# Fitting a nanobody to the helix edge and strands of ThiS

How does a binder cover an oily patch when carboxylates, amides and bare backbone run around its rim? That was the problem posed by this site on a possible ThiS protein from Actinomycetota, where the end of a helix and a glycine-containing loop lay beside β-strands. Burying nonpolar surface pays, but any polar group buried with it needs a partner.

Target sequence: MIVVVNEQQVEVDEQTTIAALLDSLGFGDRGIAVALNFSVLPRSDWATKICELRKPVRLEVVTAVQGG

Starting nanobody (VHH): EVQLLESGGGLVQPGGSLRLSCAASGRTDSVGAMGWFRQAPGKGREFVATINLIRGRAYYGDSVKGRFTISRDNSKNTAYLQMNSLRAEDTAVYYCAAYSLGSGGSLSYDLNLYWGQGTQVTVSS

Structure prediction before any mutation:
Amino acid sequence: MIVVVNEQQVEVDEQTTIAALLDSLGFGDRGIAVALNFSVLPRSDWATKICELRKPVRLEVVTAVQGG
Amino acid sequence: EVQLLESGGGLVQPGGSLRLSCAASGRTDSVGAMGWFRQAPGKGREFVATINLIRGRAYYGDSVKGRFTISRDNSKNTAYLQMNSLRAEDTAVYYCAAYSLGSGGSLSYDLNLYWGQGTQVTVSS
Repeated sequence: MIVVVNEQQVEVDEQTTIAALLDSLGFGDRGIAVALNFSVLPRSDWATKICELRKPVRLEVVTAVQGG
Repeated sequence: EVQLLESGGGLVQPGGSLRLSCAASGRTDSVGAMGWFRQAPGKGREFVATINLIRGRAYYGDSVKGRFTISRDNSKNTAYLQMNSLRAEDTAVYYCAAYSLGSGGSLSYDLNLYWGQGTQVTVSS
């Protein structure tokens, strides 16, 4: 199954969770925020399996902002 | 600008074992994960395994769980794939992959995917 993460197409095991997917791509578990299909995804929802998501799956991962 | 050098492929009998290595060079400080995909003749590329190089957690495709183990040696920028209980269905070209995270602008990440040239694994009786 193909998902888009930061505009990169990646093949994933669709039984994995969002948290596991991000970890498998080398993202850390702190200092990041995630949007799913243009909506901010709270960390409590990162346990959601990819197979449970409406296709297409688009994730945007961003760095936590240091204040000004 | 990451180069991947695979080694360890070859011919092995069913039930046998092989260990693949993938050494990363170049701008490796931004590589956060490494893994393997494989492609058998006439088939699409199949996910085999990945490992997070920072946290050390490994992930496996269903077809290889319990038989393959991925590990890393960060001092050598190298990932290893131990393949046990090999079957004819494991015959494929195995491609090392590396995931690099760079700055994608102010708050974003650039996720880049790099591939090795592949190493042939043949399981034949």

All structures and binding outcomes here were in silico predictions, and none was measured. Numbering is sequential along each chain rather than by an antibody scheme. Each trial was built on, and compared with, the best design so far, called the template.

At the start, the binder's CDR2 met the target's helix around D23, CDR1 sat by L25, and CDR3 reached across F27 to the strands.

## Trial 1: I54W + Y99H

I54W + Y99H was predicted to destabilize the complex. In the template, I54 of CDR2 only grazed the target's G26, while Y99 of CDR3 rested on its L25. The variant had no reliable pose. Tryptophan may have been too bulky beside the loop, or histidine too polar for the leucine, and the pair was dropped.

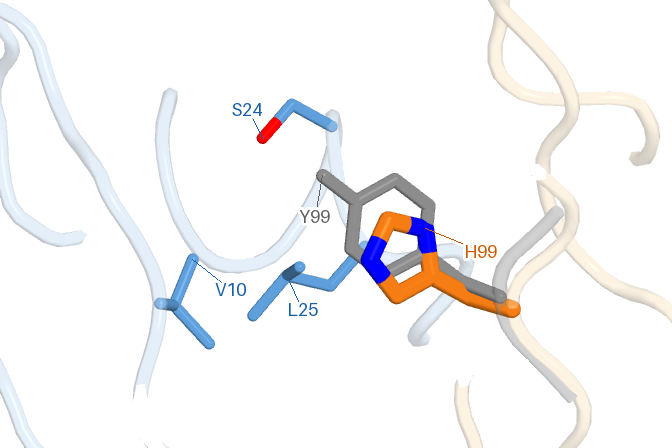
Y99H by the target's V10, S24 and L25, with the old side chain gray, the new one orange and target residues blue. Each close-up shows one of several predicted models, with close polar atoms joined by dashes; the text goes by what most predictions agree on, which may be fewer bonds.

## Trial 2: N52Y + L113I

N52Y + L113I came out behind in the prediction. N52 in CDR2 had hydrogen-bonded to both the side chain and backbone of the target's D23, while L113 in CDR3 just brushed Q8. No dependable pose emerged. A tyrosine would struggle to reproduce the short amide's bonds, although this trial could not separate the changes.

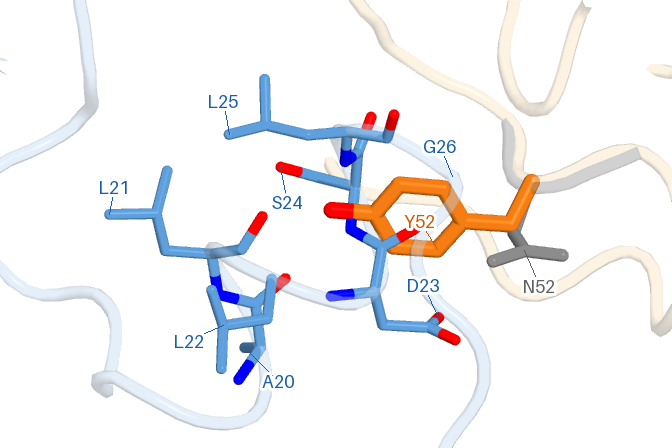
N52Y, overlaid on the template's pose, near the target's D23, S24 and L25.

## Trial 3: L101F + L111Y

L101F + L111Y gave a predicted loss. Both leucines belonged to CDR3, L101 lying against the target's F27 and L111 against its V5 and Q8. The variant could not be placed with confidence. Adding both rings may have crowded the patch, or the tyrosine hydroxyl may have lacked a partner.

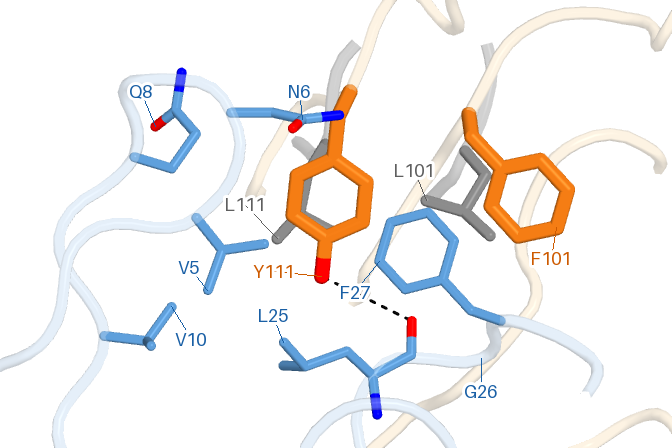
L101F and L111Y among the target's V5, Q8, L25 and F27.

## Trial 4: G32S + L113I

G32S + L113I was predicted to stabilize the complex and became the template. G32 in CDR1 had hardly reached the target's G26, whereas serine packed against it and hydrogen-bonded to the L25 backbone. I113 settled onto the target's Q8 and V10, and the binder's L101 gained contact with G26. Both changes apparently turned glancing contacts into closer ones with little or no added bulk, so neither could take sole credit.

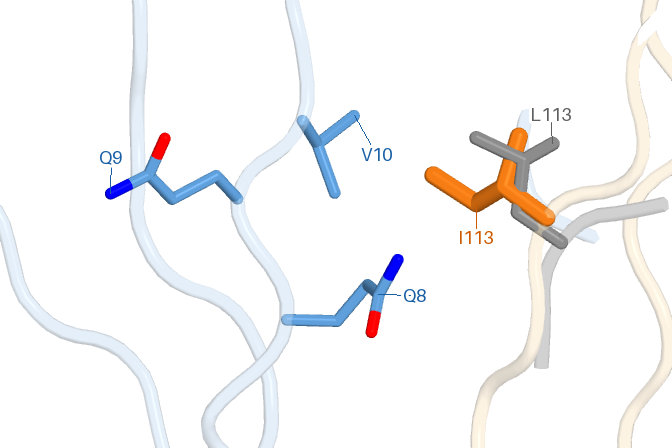
L113I beside the target's Q8, Q9 and V10.

## Trial 5: L111I

L111I left predicted binding about the same and was not kept. Isoleucine preserved this CDR3 position's contacts with the target's V5 and Q8 and also reached F27. Moving the branch point evidently exchanged one adequate hydrophobic fit for another.

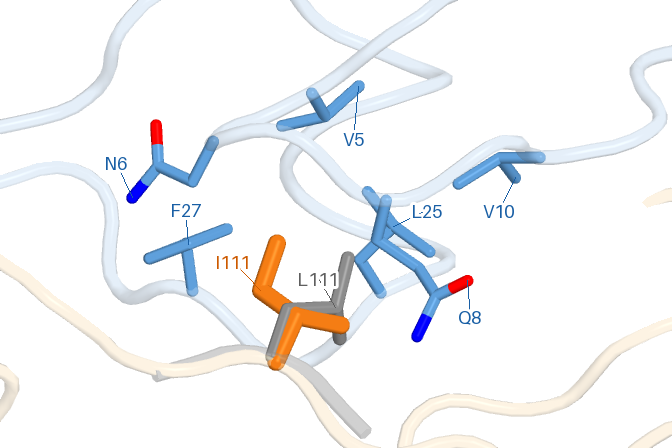
L111I with the target's V5, Q8 and F27.

## Trial 6: L101I + Y109L

L101I + Y109L made a better predicted binder, and both CDR3 changes were carried forward. I101 covered the target's G26 and F27 as leucine had. L109 kept the backbone hydrogen bond to N6 and the packing on F27, V61 and V62, but gave up tyrosine's contact with I32 and its hydrogen bond to T63. The binder's S32 switched its bond from the backbone of L25 to that of G26. These contacts did not readily explain the gain.

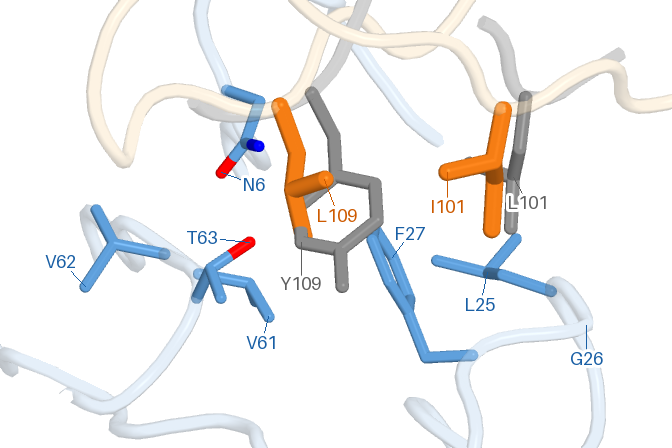
L101I and Y109L against the target's G26, F27, V61 and V62.

## Trial 7: S32N + R55K

S32N + R55K fell far behind in the prediction, with no trustworthy pose. S32 had been tucked against the target's G26, bonded to its backbone. R55 in CDR2 had formed a salt bridge with the target's D23 and a hydrogen bond to the F27 backbone. Both changes preserved chemical character but altered shape and reach.

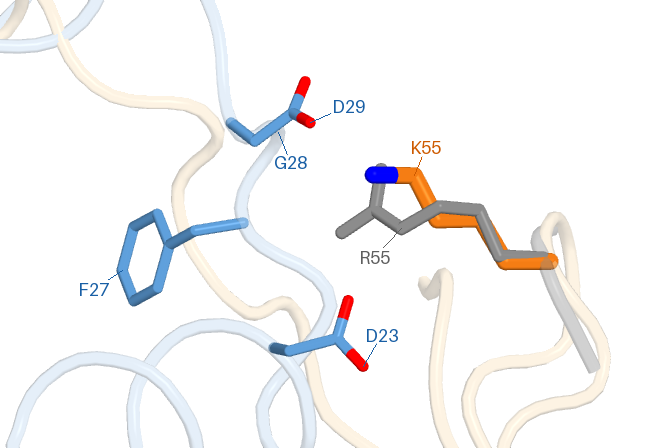
R55K, overlaid on the template's pose, near the target's D23, F27 and D29.

## Trial 8: R55K

R55K alone was essentially neutral in the prediction, so the template stood. Lysine gave up arginine's links to the target's D23 and F27 and paired with D29 instead, while the binder's S32 picked up a bond to the L25 backbone. Either cation apparently suited this acidic rim. That pointed to S32N, alone or in combination, as the trouble in trial 7, perhaps because asparagine was too large so close to the target's backbone.

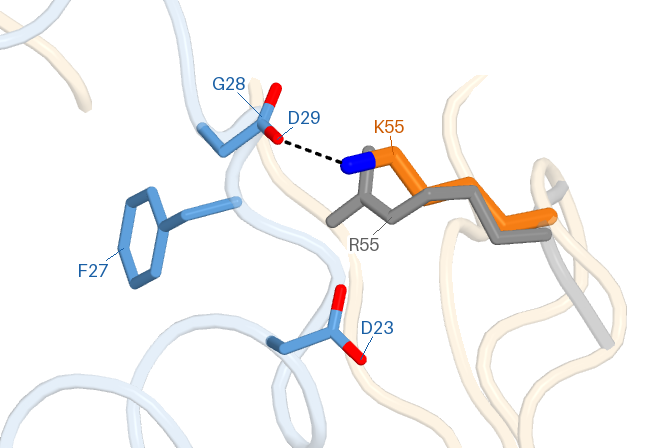
R55K with the target's D23, F27, G28 and D29.

## Trial 9: R55Y + I113Y

R55Y + I113Y produced a large predicted loss. Tyrosine at the binder's position 55 removed the charge that had paired with the target's D23, and at 113 it put a broad ring where isoleucine had fitted against Q8. With no credible pose to inspect, either the lost salt bridge or the added bulk could have been responsible.

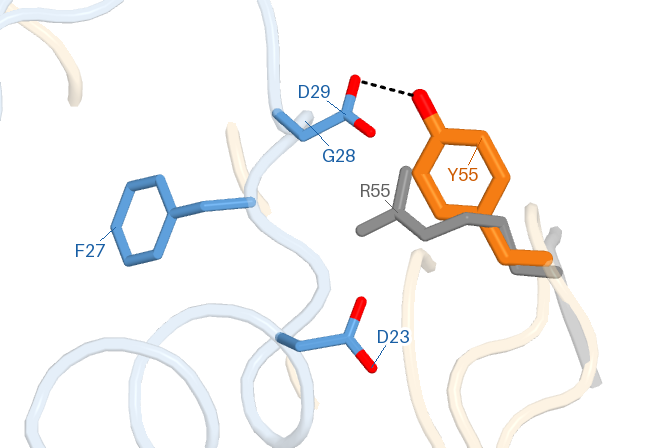
R55Y near the target's D23, F27 and D29.

## Trial 10: T50I

T50I made no real difference to the prediction and was set aside. T50 in CDR2 had made only marginal contact with the target's S24, and isoleucine packed against it. However, the binder's N52 lost its packing on D23, and S32 moved its hydrogen bond from G26 back to L25. The new contact may simply have offset what was lost.

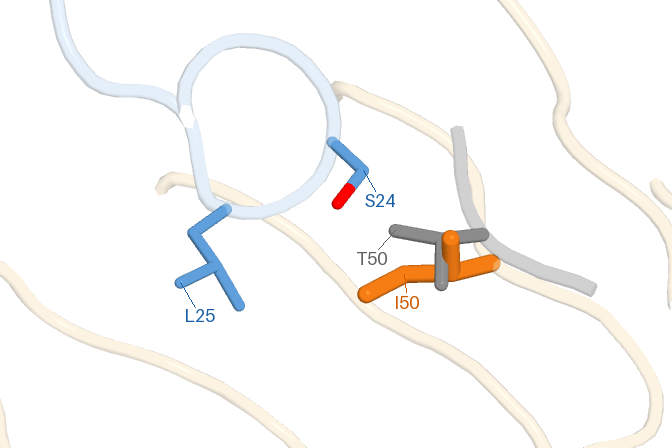
T50I beside the target's S24 and L25.

## Trial 11: L111F

L111F came out level with the template in the prediction and was not adopted. The ring kept leucine's contacts with the target's V5 and Q8 and spread onto N6, V10, L25 and F27. There was evidently room for an aromatic here, but touching more of the target brought no advantage.

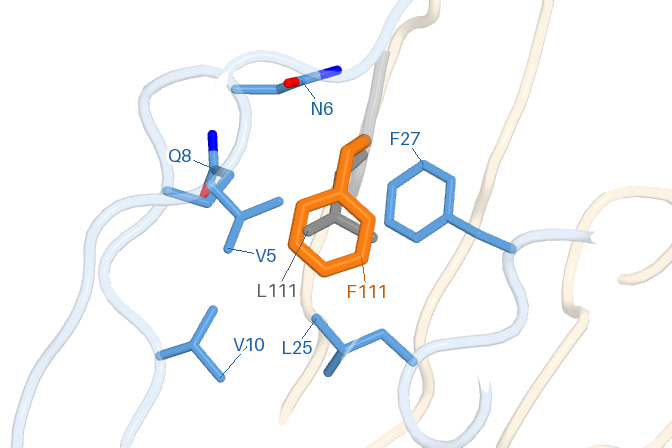
L111F among the target's V5, N6, Q8, V10, L25 and F27.

## Trial 12: L107D + L111D

L107D + L111D was predicted to destabilize the complex severely. L107 in CDR3 had lain on the target's T63 and V65, with a main-chain hydrogen bond to T63, and L111 had covered V5 and Q8. No convincing pose remained. Carboxylates are costly to strip of water, and these surfaces offered no positive charge in return, which probably accounted for the pair's result.

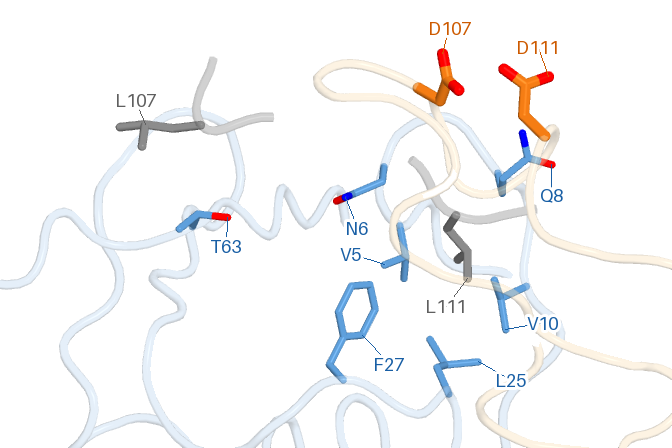
L107D and L111D, overlaid on the template's pose, near the target's V5, Q8, F27 and T63.

## Trial 13: A33V

A33V yielded a poorer predicted binder. Valine at this CDR1 position kept alanine's contact with the target's L25 and added S24. The binder's L111 gained packing on L25 and a backbone hydrogen bond to Q8, but I101 lost touch with G26. The extra bulk may have shifted the binder's seating on the helix end, and alanine was retained.

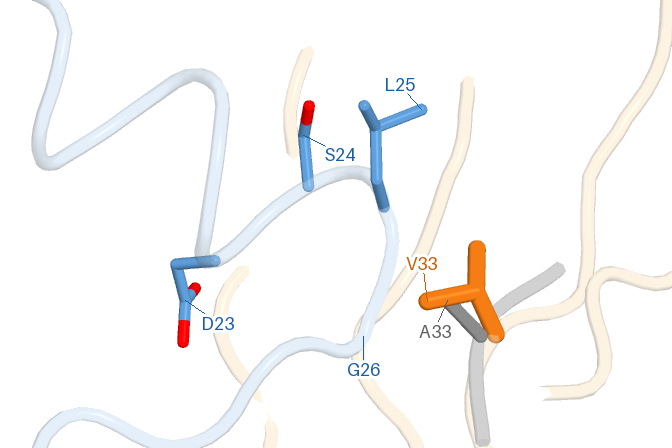
A33V against the target's S24, L25 and G26.

## Trial 14: S106G + L109Y

S106G + L109Y brought neither a predicted gain nor a loss, and the template stayed. Position 106 in CDR3 had no persistent target contact as either residue. Y109 recovered the packing on the target's I32 and the hydrogen bond to T63, while the binder's S32 traded G26 for L25 as its bonding partner. Tyrosine's extra interactions thus seemed dispensable. The result also hinted that L101I mattered in trial 6, though it was never tested alone.

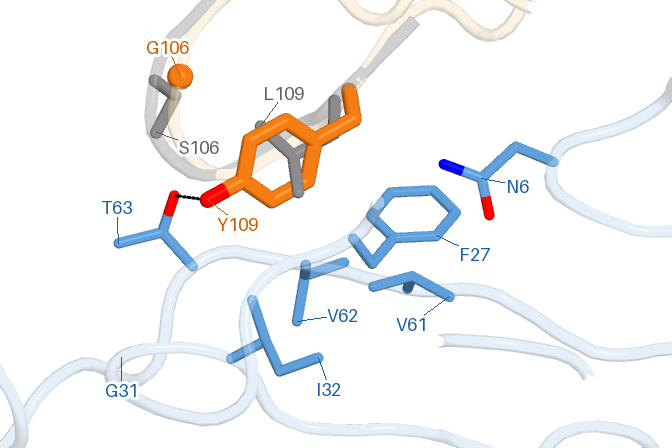
S106G and L109Y, shown with the target's N6, F27, I32, V61, V62 and T63.

## Trial 15: T50S + L111I

T50S + L111I made a much poorer predicted binder. T50 had skimmed the target's S24 and L111 had packed on V5 and Q8, but the variant had no reliable pose. Since L111I had been neutral on an earlier template, suspicion fell on T50S or the combination. Threonine and isoleucine, both tolerated at 50, are β-branched and may have supported the binder's own structure. The faint target contact could not explain so large an effect.

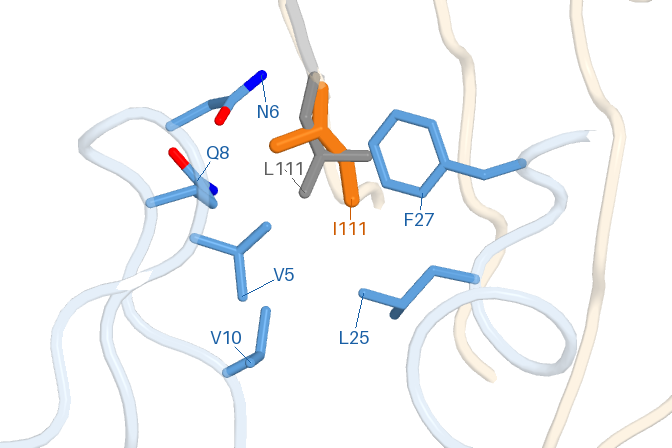
L111I near the target's V5, Q8, V10 and F27.

## Trial 16: Y99F

Y99F delivered a large predicted gain and became the template. The CDR3 ring still lay against the target's L25, now without its hydroxyl. The binder's T50 gained a hydrogen bond to the S24 backbone, while N52 lost packing on D23. Tyrosine's hydroxyl had shown no bond to the target, so removing it plausibly spared the cost of burying an unpaired polar group. That reading also fitted the loss with the polar histidine in trial 1, although I54W had accompanied it.

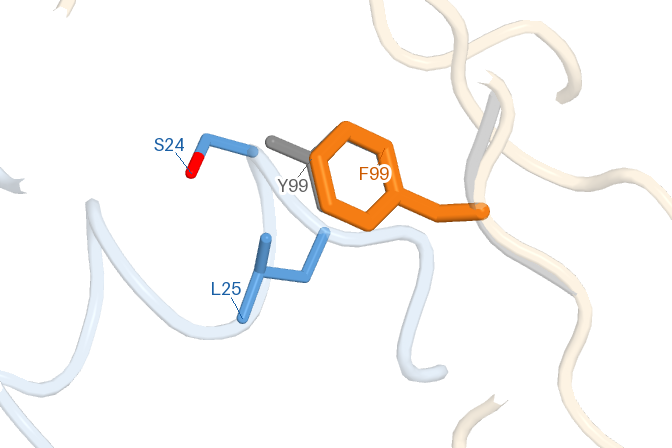
Y99F beside the target's S24 and L25.

## Trial 17: R55K + N112S

R55K + N112S left the prediction roughly unchanged and was not carried forward. Lysine lost arginine's bond to the target's F27 backbone but bridged both D23 and D29. Neither residue at 112 in CDR3 engaged the target consistently. Elsewhere, the binder's S32 and L111 gained hydrogen bonds to L25 and Q8 respectively, and T50 lost its bond to S24. Again, charge at 55 seemed to matter more than the exact pairing.

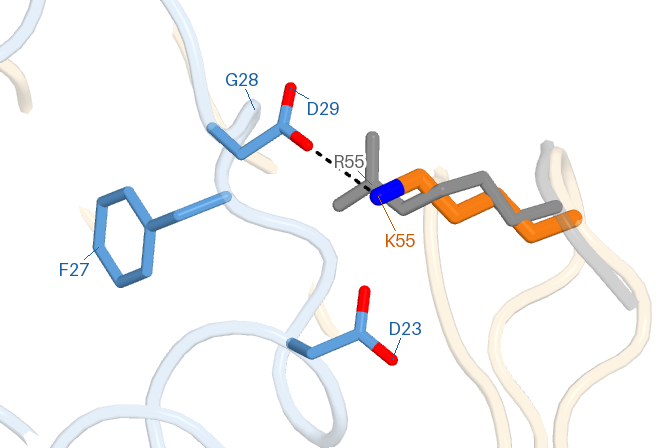
R55K near the target's D23, G28 and D29.

## Trial 18: I101L + I113K

I101L + I113K came out behind in the prediction. Leucine at 101 held the target's F27 but not G26. Lysine at 113 exchanged packing on Q8 for a hydrogen bond to the Q9 backbone, and the binder's L111 added a backbone bond to Q8 and contact with F27. The new interactions apparently did not repay the lost packing, and both isoleucines stayed.

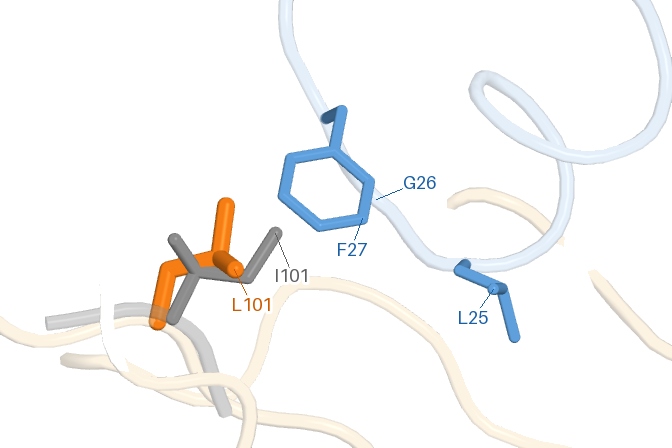
I101L by the target's L25, G26 and F27.

## Trial 19: L109Y + I113L

L109Y + I113L registered a predicted loss. Y109 again reached the target's I32 and bonded to T63, and L113 packed on Q8 as isoleucine had. The binder's S32 shifted its bond from G26 to L25, and T50 lost its bond to S24. Because L109Y had been tolerated in trial 14, the result suggested a preference for isoleucine at 113, though the template and partner change differed.

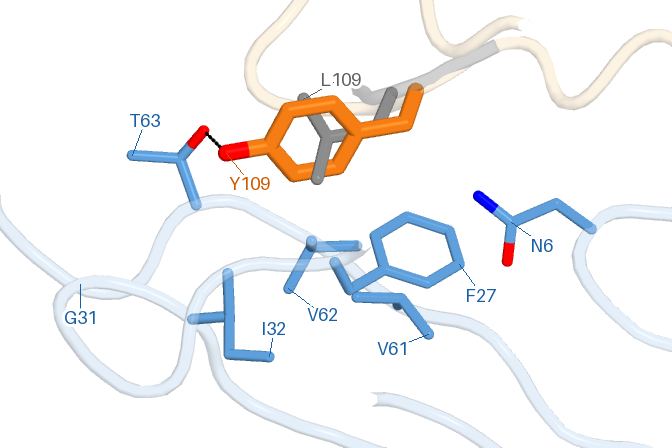
L109Y with the target's N6, F27, I32, V61 and T63.

## The final design

The best design was the template from trial 16, carrying G32S + Y99F + L101I + Y109L + L113I. It was a far better predicted binder than the start, with a confidently modelled interface.

Final sequence: EVQLLESGGGLVQPGGSLRLSCAASGRTDSVSAMGWFRQAPGKGREFVATINLIRGRAYYGDSVKGRFTISRDNSKNTAYLQMNSLRAEDTAVYYCAAFSIGSGGSLSLDLNIYWGQGTQVTVSS

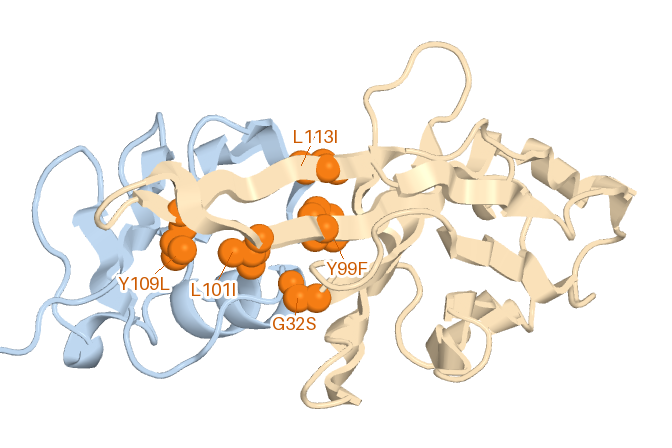
The whole final complex, with the target pale blue, the binder pale orange and side chains that differ from the start as orange spheres.

## What this target wants

The predictions favored nonpolar side chains across the target's L25, F27 and neighboring strands. The clearest preference was for phenylalanine at the binder's position 99, against L25. The best design had isoleucine at 101 and 113 and leucine at 107, 109 and 111. Position 111 also accepted isoleucine or phenylalanine, and 109 could accommodate tyrosine. Backbone hydrogen bonds from the binder's 107 and 109 tied CDR3 to the target's T63 and N6.

Against the helix end and loop, the predictions favored small residues, serine at 32 and alanine at 33, along with a β-branched residue at 50. The acidic rim was met by the binder's N52 and Y59, both bonded to the target's D23, and by arginine or lysine at 55. In the framework, F37, F47 and D62 rested on the target's E11 to D13 stretch and were never varied.

The predictions argued against acidic residues on the hydrophobic patch, a polar ring at 99 and extra bulk at 32 or 33. Variants with tyrosine at 52 or 55, or with tyrosine or lysine at 113, also lost ground, though always alongside another change. Additional contacts alone were a poor guide, and the largest predicted gain came from removing a single hydroxyl.